Nanobody designs against Ecdysone-induced gene 71Ea

The target was the fruit fly (Sophophora) protein encoded by Ecdysone-induced gene 71Ea, or possibly one domain of it. Its site comprised helices bearing hydrophobic and charged side chains, together with neighbouring loops. Nothing was tested at the bench: all structures and effects on binding were computed.

Target sequence: MRLKTVLTIFFAISLTLVAGQDRDCDELARRCESCVRRLNNTIDRDLPLFNRECRQRTELSWRWRNVGRCELSKLNCLGWQSPMNCEDIAMRAGMERRRT

Starting nanobody: QVQLQESGGGLVQAGGSLRLSCTTSGFTKRPFVVSWFRQAPGEEREFVGAINVFEGSTDYADSVKGRFTISRDNAKNTFYLQMNSLKTEDTAVYYCAASGSFGFRMPGESNYDYWGQGTQVTVSS

Co-folded model of the target and the binder:
Amino acid sequence: MRLKTVLTIFFAISLTLVAGQDRDCDELARRCESCVRRLNNTIDRDLPLFNRECRQRTELSWRWRNVGRCELSKLNCLGWQSPMNCEDIAMRAGMERRRT
Amino acid sequence: QVQLQESGGGLVQAGGSLRLSCTTSGFTKRPFVVSWFRQAPGEEREFVGAINVFEGSTDYADSVKGRFTISRDNAKNTFYLQMNSLKTEDTAVYYCAASGSFGFRMPGESNYDYWGQGTQVTVSS
Repeated sequence: MRLKTVLTIFFAISLTLVAGQDRDCDELARRCESCVRRLNNTIDRDLPLFNRECRQRTELSWRWRNVGRCELSKLNCLGWQSPMNCEDIAMRAGMERRRT
Repeated sequence: QVQLQESGGGLVQAGGSLRLSCTTSGFTKRPFVVSWFRQAPGEEREFVGAINVFEGSTDYADSVKGRFTISRDNAKNTFYLQMNSLKTEDTAVYYCAASGSFGFRMPGESNYDYWGQGTQVTVSS
């Protein structure tokens, strides 16, 4: 009984931490979308040079899908604001890996 | 050979302005982030600011926000640090650095793979 209670508490704590982190990054993305829509700057929103660069760098391994500023910000948030290369971004964004 | 070269350092009076340049060469792939750091004698190297090369966003340390501006020459591999309203505490060796990885907040030195040799900025009272 005590061992089951301890395991339940650890499991609940772990789930709470993960859920809290996801909610924070989701809220960041929602605030970003509202701001980006209000500013209506298509270059700043759509990141054409960033997406062109990453598409080129991943063309052998990934079917690159364009990412917007707010999705990029969310992916950075979910990764604890760690630096990301283009392949990291493709993986975290759930892009399709190319077949050989 | 990857190289970063700072220039534009010198002596300036407090309240004055100075513009530093960082020229990049030898990259097979352009860096995603270029940053400026500074180191005063006897102190640890301190983050000053960074620019994302492909989407243009910038980040600054609180101590320089509103006074310093990072920009890029669209036609060249040159990045600038415009320093206005200089204070004696801005006296330091200024370094530029580059990373092949993207990030919005990259104040840690370990985020950067390439470094320049530095340029001295001295602000007199």

In the nanobody's first binding loop, CDR1, F32 lay against target F50, E53, C54, R57 and C86, while K29 and R30 met target R57. In CDR2, F54 covered target L49, F50 and E53, and E55 touched target L47 and formed a salt bridge with target R69. CDR3 spanned target F50, L72, S73, N76, P83 and M84. This design was the first running best, and all mutations were in the nanobody.

1. F32→Q and F54→K gave a large predicted loss. Both rings had rested on target F50 and E53, and the mutant could not be placed reliably. Polar side chains probably suited this patch poorly, though their separate effects were unknown.

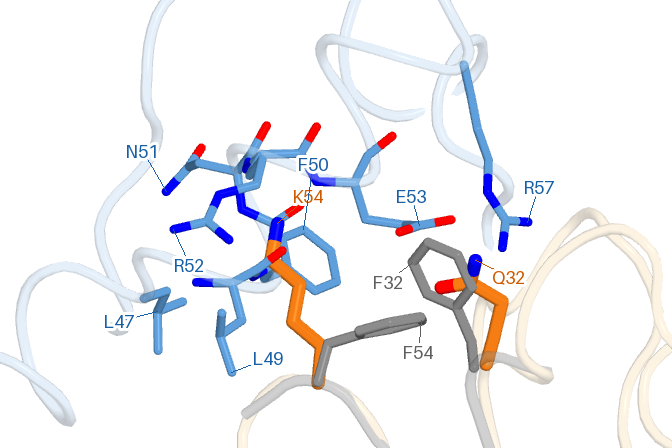
F32→Q and F54→K overlaid on the earlier pose near target L49, F50, E53 and R57, with old side chains gray, new ones orange and target residues blue. Each close-up shows one of several predicted models, with close polar atoms joined by dashes; some don't hold up in repeat predictions, and the text doesn't count them.

2. With R30→P, V34→M and E55→D, the modelled interaction got weaker. P30 kept the backbone hydrogen bond to target R57 and added contact with target E53, while position 34 still made no lasting contact. The shorter D55 kept the salt bridge but no longer reached target L47, and nanobody F102 stopped packing against target M84. That reduced hydrophobic contact may have been the cost.

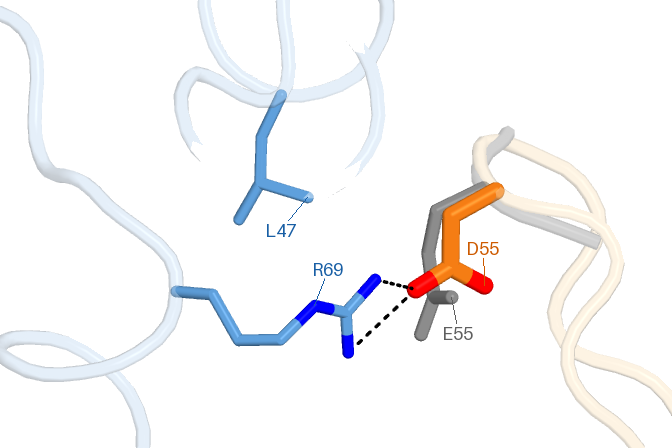
E55→D beside target L47 and R69, with the old nanobody overlaid on the new pose.

3. K29→Y and N111→L were predicted to be severely damaging. K29 had leaned on target R57, and N111 in CDR3 had only grazed target P83. No dependable complex emerged, which these modest contacts did not explain.

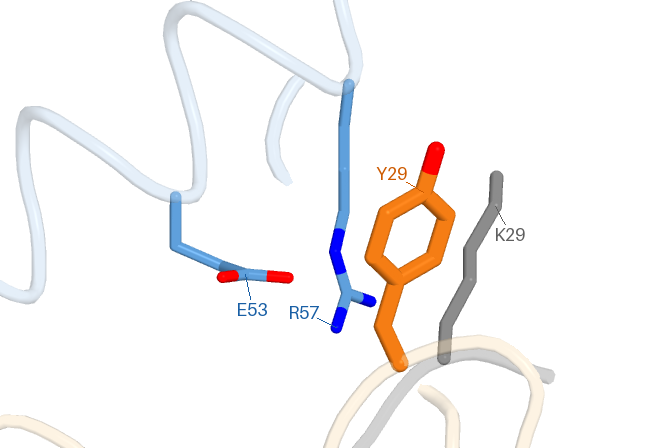
K29→Y on the earlier pose, near target E53 and R57.

4. K29→W, S101→W and M106→W made the nanobody much less likely to bind, by the model. K29 had touched target R57, and the other two target P83. The mutant had no clear binding position, perhaps because the bulky rings could not all be accommodated.

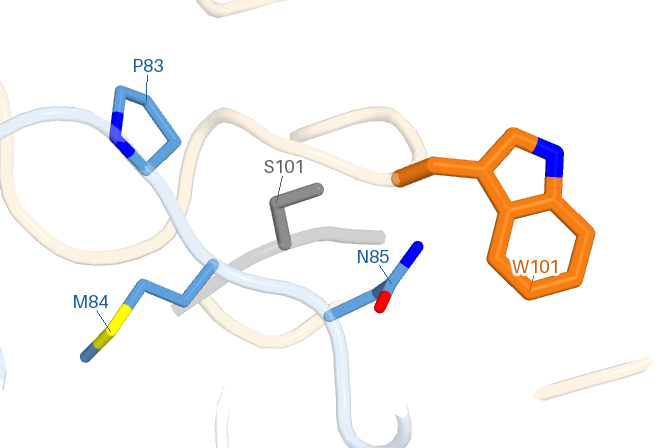
S101→W on the earlier pose, beside target P83, M84 and N85.

5. K29→F, E55→D and S101→K produced a large predicted loss. F29 extended its contacts to target E53 and Q56, K101 reached target M84, and new backbone hydrogen bonds formed. However, D55, still paired with target R69, left target L47 and sat near the like charge of target D44. Nanobody F102 also lost target F50, and nanobody F104 lost target L72. Repulsion and poorer hydrophobic packing plausibly outweighed the additions.

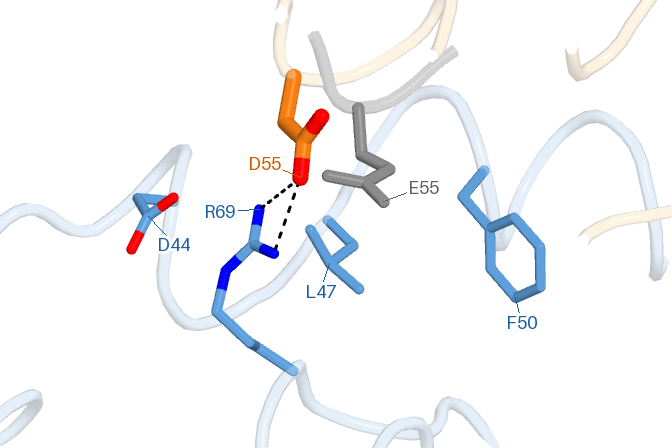
E55→D among target D44, L47, F50 and R69.

6. S101→K, F102→W and F104→L, all in CDR3, brought a predicted gain and became part of the running best. K101 lay along target P83, M84 and N85, where serine had met only P83. W102 retained target F50, L72 and M84, including the backbone-to-backbone hydrogen bond with M84, and added target N76. L104 traded the old ring's packing on target L72, S73 and N76 for a backbone hydrogen bond to N76. A larger ring at 102 may have fitted well beside a smaller residue at 104, but no mutation was isolated.

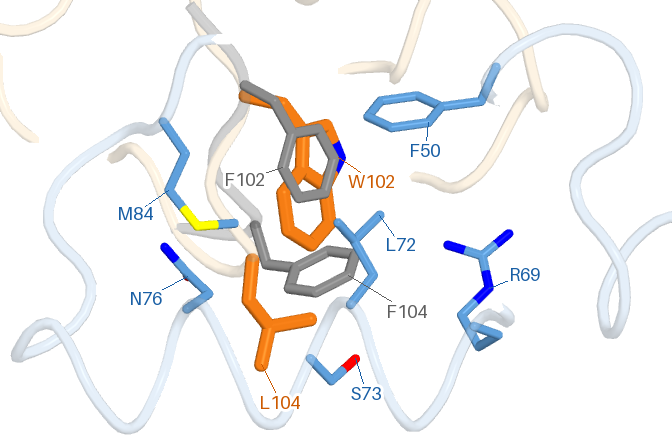
F102→W and F104→L with target F50, L72, S73, N76 and M84.

7. After F32→M, E55→F and K101→F, the modelled interaction became far weaker. F32 had sat among target F50, C54 and C86, E55 against target L47, and K101 along the target's P83–N85 loop. The new contacts could not be assigned. Flexible methionine may have replaced the flat ring poorly, although either new phenylalanine could also have interfered.

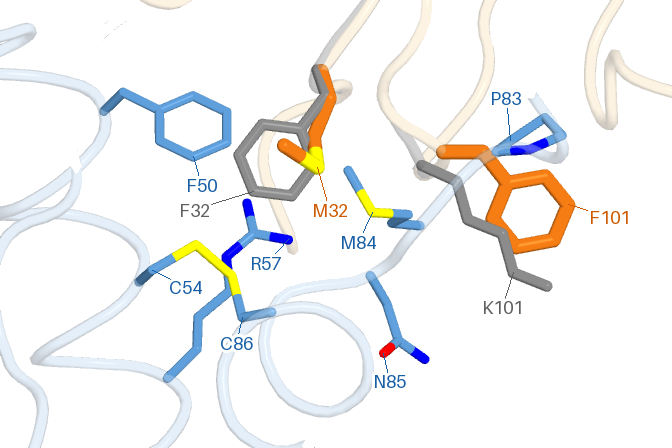
F32→M and K101→F on the earlier pose, near target F50, C54, R57 and P83–C86.

8. F32→Q with M106→L was predicted to be highly damaging. The mutations altered the contacts around target F50 and P83 respectively, and left the docking uncertain. Glutamine at 32 had also featured in design 1, which strengthened the suspicion that the ring mattered.

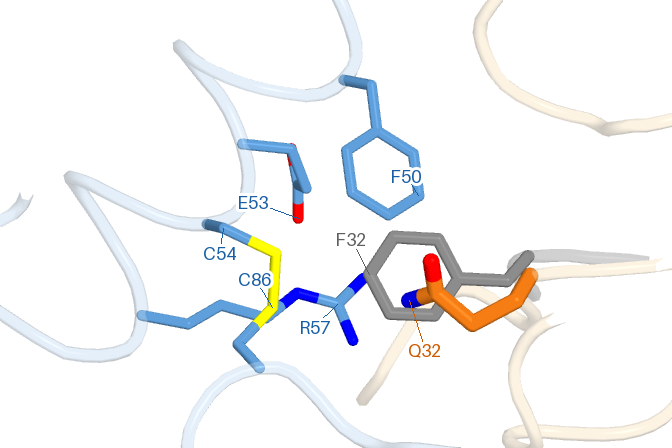
F32→Q on the earlier pose, among target F50, E53, C54, R57 and C86.

9. E55→F and W102→F left the design far less likely to bind, by the model. E55 had touched target L47 and W102 had bridged target F50, L72, N76 and M84, but the mutant gave no trustworthy arrangement. Phenylalanine had served at 102 in the starting design, so the trouble may have been F55, or a smaller ring at 102 now that 104 was leucine.

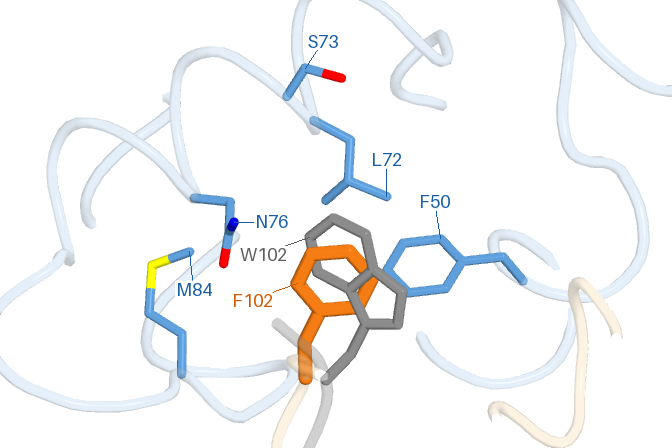
W102→F with target F50, L72, S73, N76 and M84.

10. E55→D, K101→R and L104→F led to a large predicted loss. D55 formed a salt bridge with target R69, which the running best lacked, but gave up target L47. R101 lost target N85, while F104 added target S73. Elsewhere, nanobody F54 came off target L49 and F50, and nanobody F32 off target E53. The charge pair apparently could not compensate for the disturbed aromatic packing.

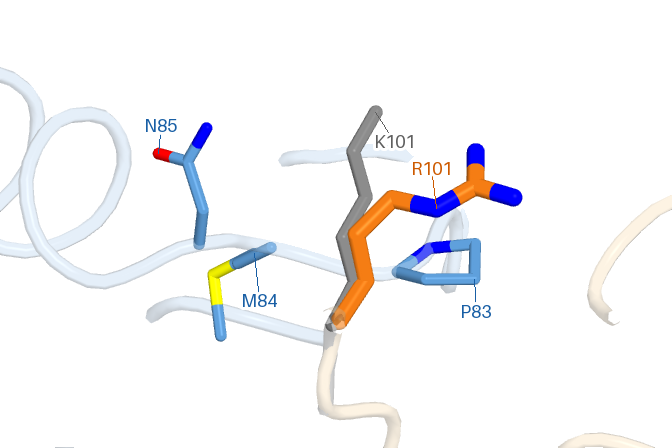
K101→R beside target P83, M84 and N85.

11. F32→E, E55→A and N111→R greatly weakened the modelled interaction. The old residues had met target F50 and its neighbours, target L47 and target P83 respectively, and no reliable structure showed the new ones. Glutamate at 32 would have put a negative charge on a largely nonpolar patch next to target E53, a likely penalty.

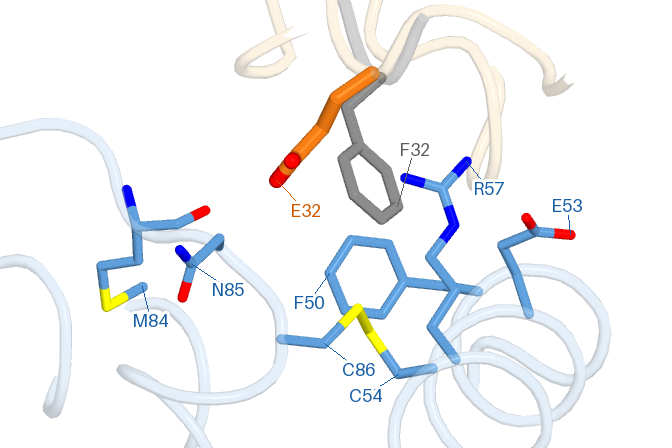
F32→E on the earlier pose, near target F50, E53, C54, R57 and C86.

12. F54→K, K101→T and W102→L were predicted to be very damaging. F54 and W102 had both contacted target F50, and K101 had followed the target's P83–N85 loop. The mutant found no convincing placement, plausibly because it had lost both rings and the reach of the lysine.

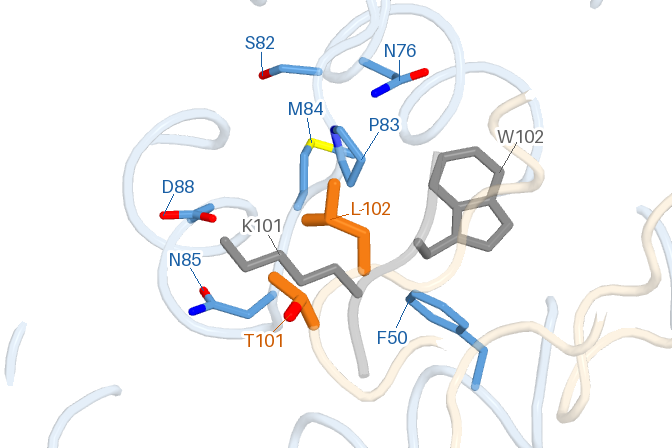
W102→L and K101→T on the earlier pose, near target F50, N76, P83, M84 and N85.

13. K29→R and N111→Y were predicted to be advantageous, and both were carried into the running best. R29 still lay against target R57, despite their like charges, and Y111 touched target P83 as asparagine had. The contacts did not explain the gain, although arginines can stack and tyrosine often sits well on proline.

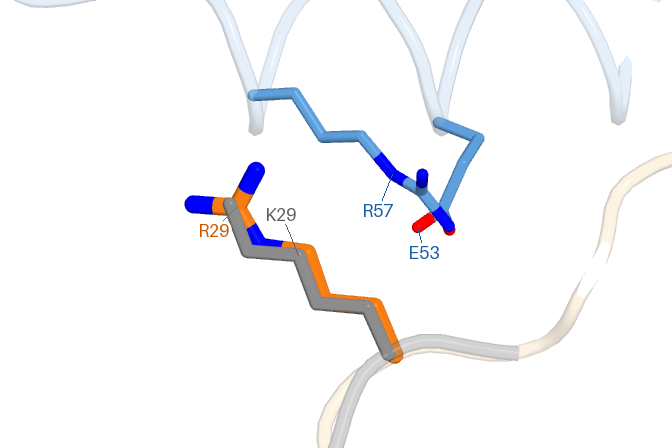
K29→R beside target E53 and R57.

14. With R30→P, V34→M and N52→Q, the modelled interaction got stronger, and this design became the running best. In CDR2, Q52 hydrogen-bonded to target R69, whereas the shorter asparagine had made no lasting contact. P30 kept the backbone bond to target R57, and M34 had no persistent target partner. Nanobody R29 gained a salt bridge with target E53, and nanobody E55 reached target I43 and P48. P30 and M34 had accompanied a loss in design 2, so the difference presumably lay in Q52, the retained E55 or the intervening mutations.

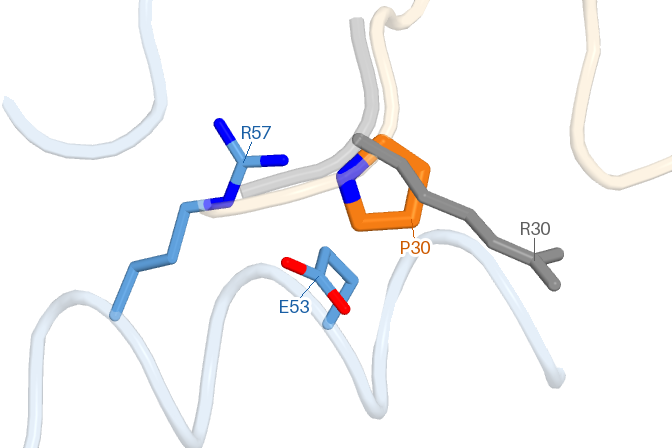
R30→P beside target E53 and R57.

15. R29→L, F32→L and L104→G caused a large predicted loss. L29 lost the salt bridge to target E53 and the hydrogen bond to target Q56. L32 held only target R57, leaving target F50, E53, C54 and C86. G104 kept the backbone bond to target N76 but lacked the packing that leucine had by then made on target L28 and S73. Nanobody E55 and W102 also lost contacts. The smaller side chains probably underfilled the interface, despite a new backbone bond between nanobody R105 and target Q81.

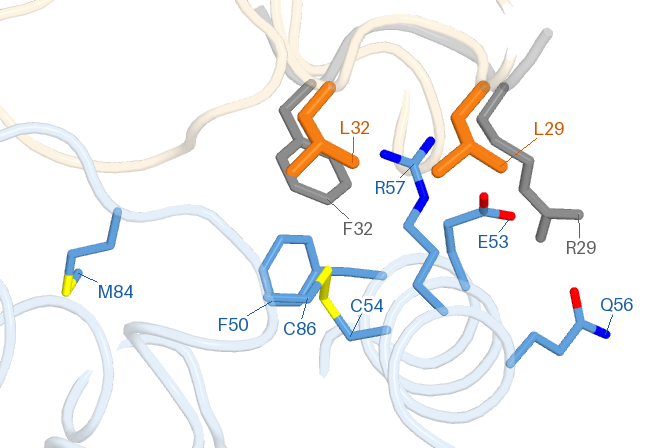
F32→L and R29→L among target F50, E53, C54, Q56, R57 and C86.

16. R29→F, K101→N and W102→F made binding much less likely, by the model. The resulting complex was too uncertain to read. Phenylalanine could not have reproduced the polar bonds of R29 to target E53 and Q56, and the smaller residues at 101 and 102 probably covered less of the surface around target M84.

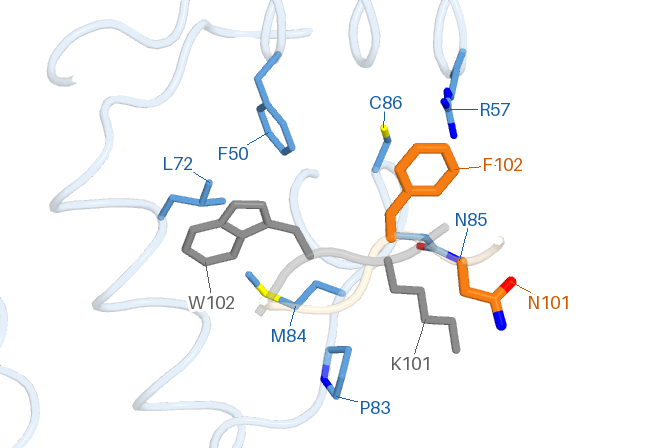
W102→F and K101→N on the earlier pose, near target F50, L72, P83, M84 and N85.

Design 14 was the best overall, a large predicted gain over the start with a confidently modelled interface. It carried K29→R, R30→P, V34→M, N52→Q, S101→K, F102→W, F104→L and N111→Y.

Final nanobody: QVQLQESGGGLVQAGGSLRLSCTTSGFTRPPFVMSWFRQAPGEEREFVGAIQVFEGSTDYADSVKGRFTISRDNAKNTFYLQMNSLKTEDTAVYYCAASGKWGLRMPGESYYDYWGQGTQVTVSS

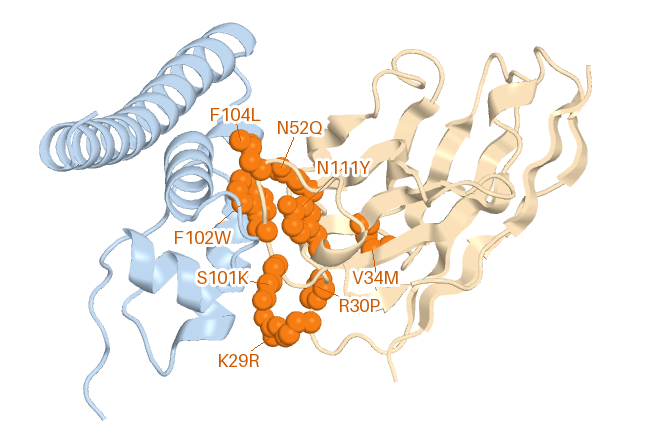
The final complex, with the target pale blue, the nanobody pale orange and side chains that differ from the start as orange spheres.

The predictions favored aromatic nanobody residues around target F50: F32, F54 and W102, the last also pairing with the backbone of target M84. In CDR3 they favored a long lysine at 101 along target P83–N85, leucine at 104 near target S73 and N76, and M106 and Y111 against target P83. Polar residues completed the preferred interface, with R29 meeting target E53 and Q56, Q52 meeting target R69, and nanobody S57 bonding to target D44 and R69. Glutamate at 55 reached target L47 and the backbone of target L49 and F50.

Because mutations always came in groups, these individual preferences remained inferences. The predictions went against every design that removed the ring at 32 or 54, shrank W102, placed an aromatic residue at 29, or replaced E55, even with aspartate.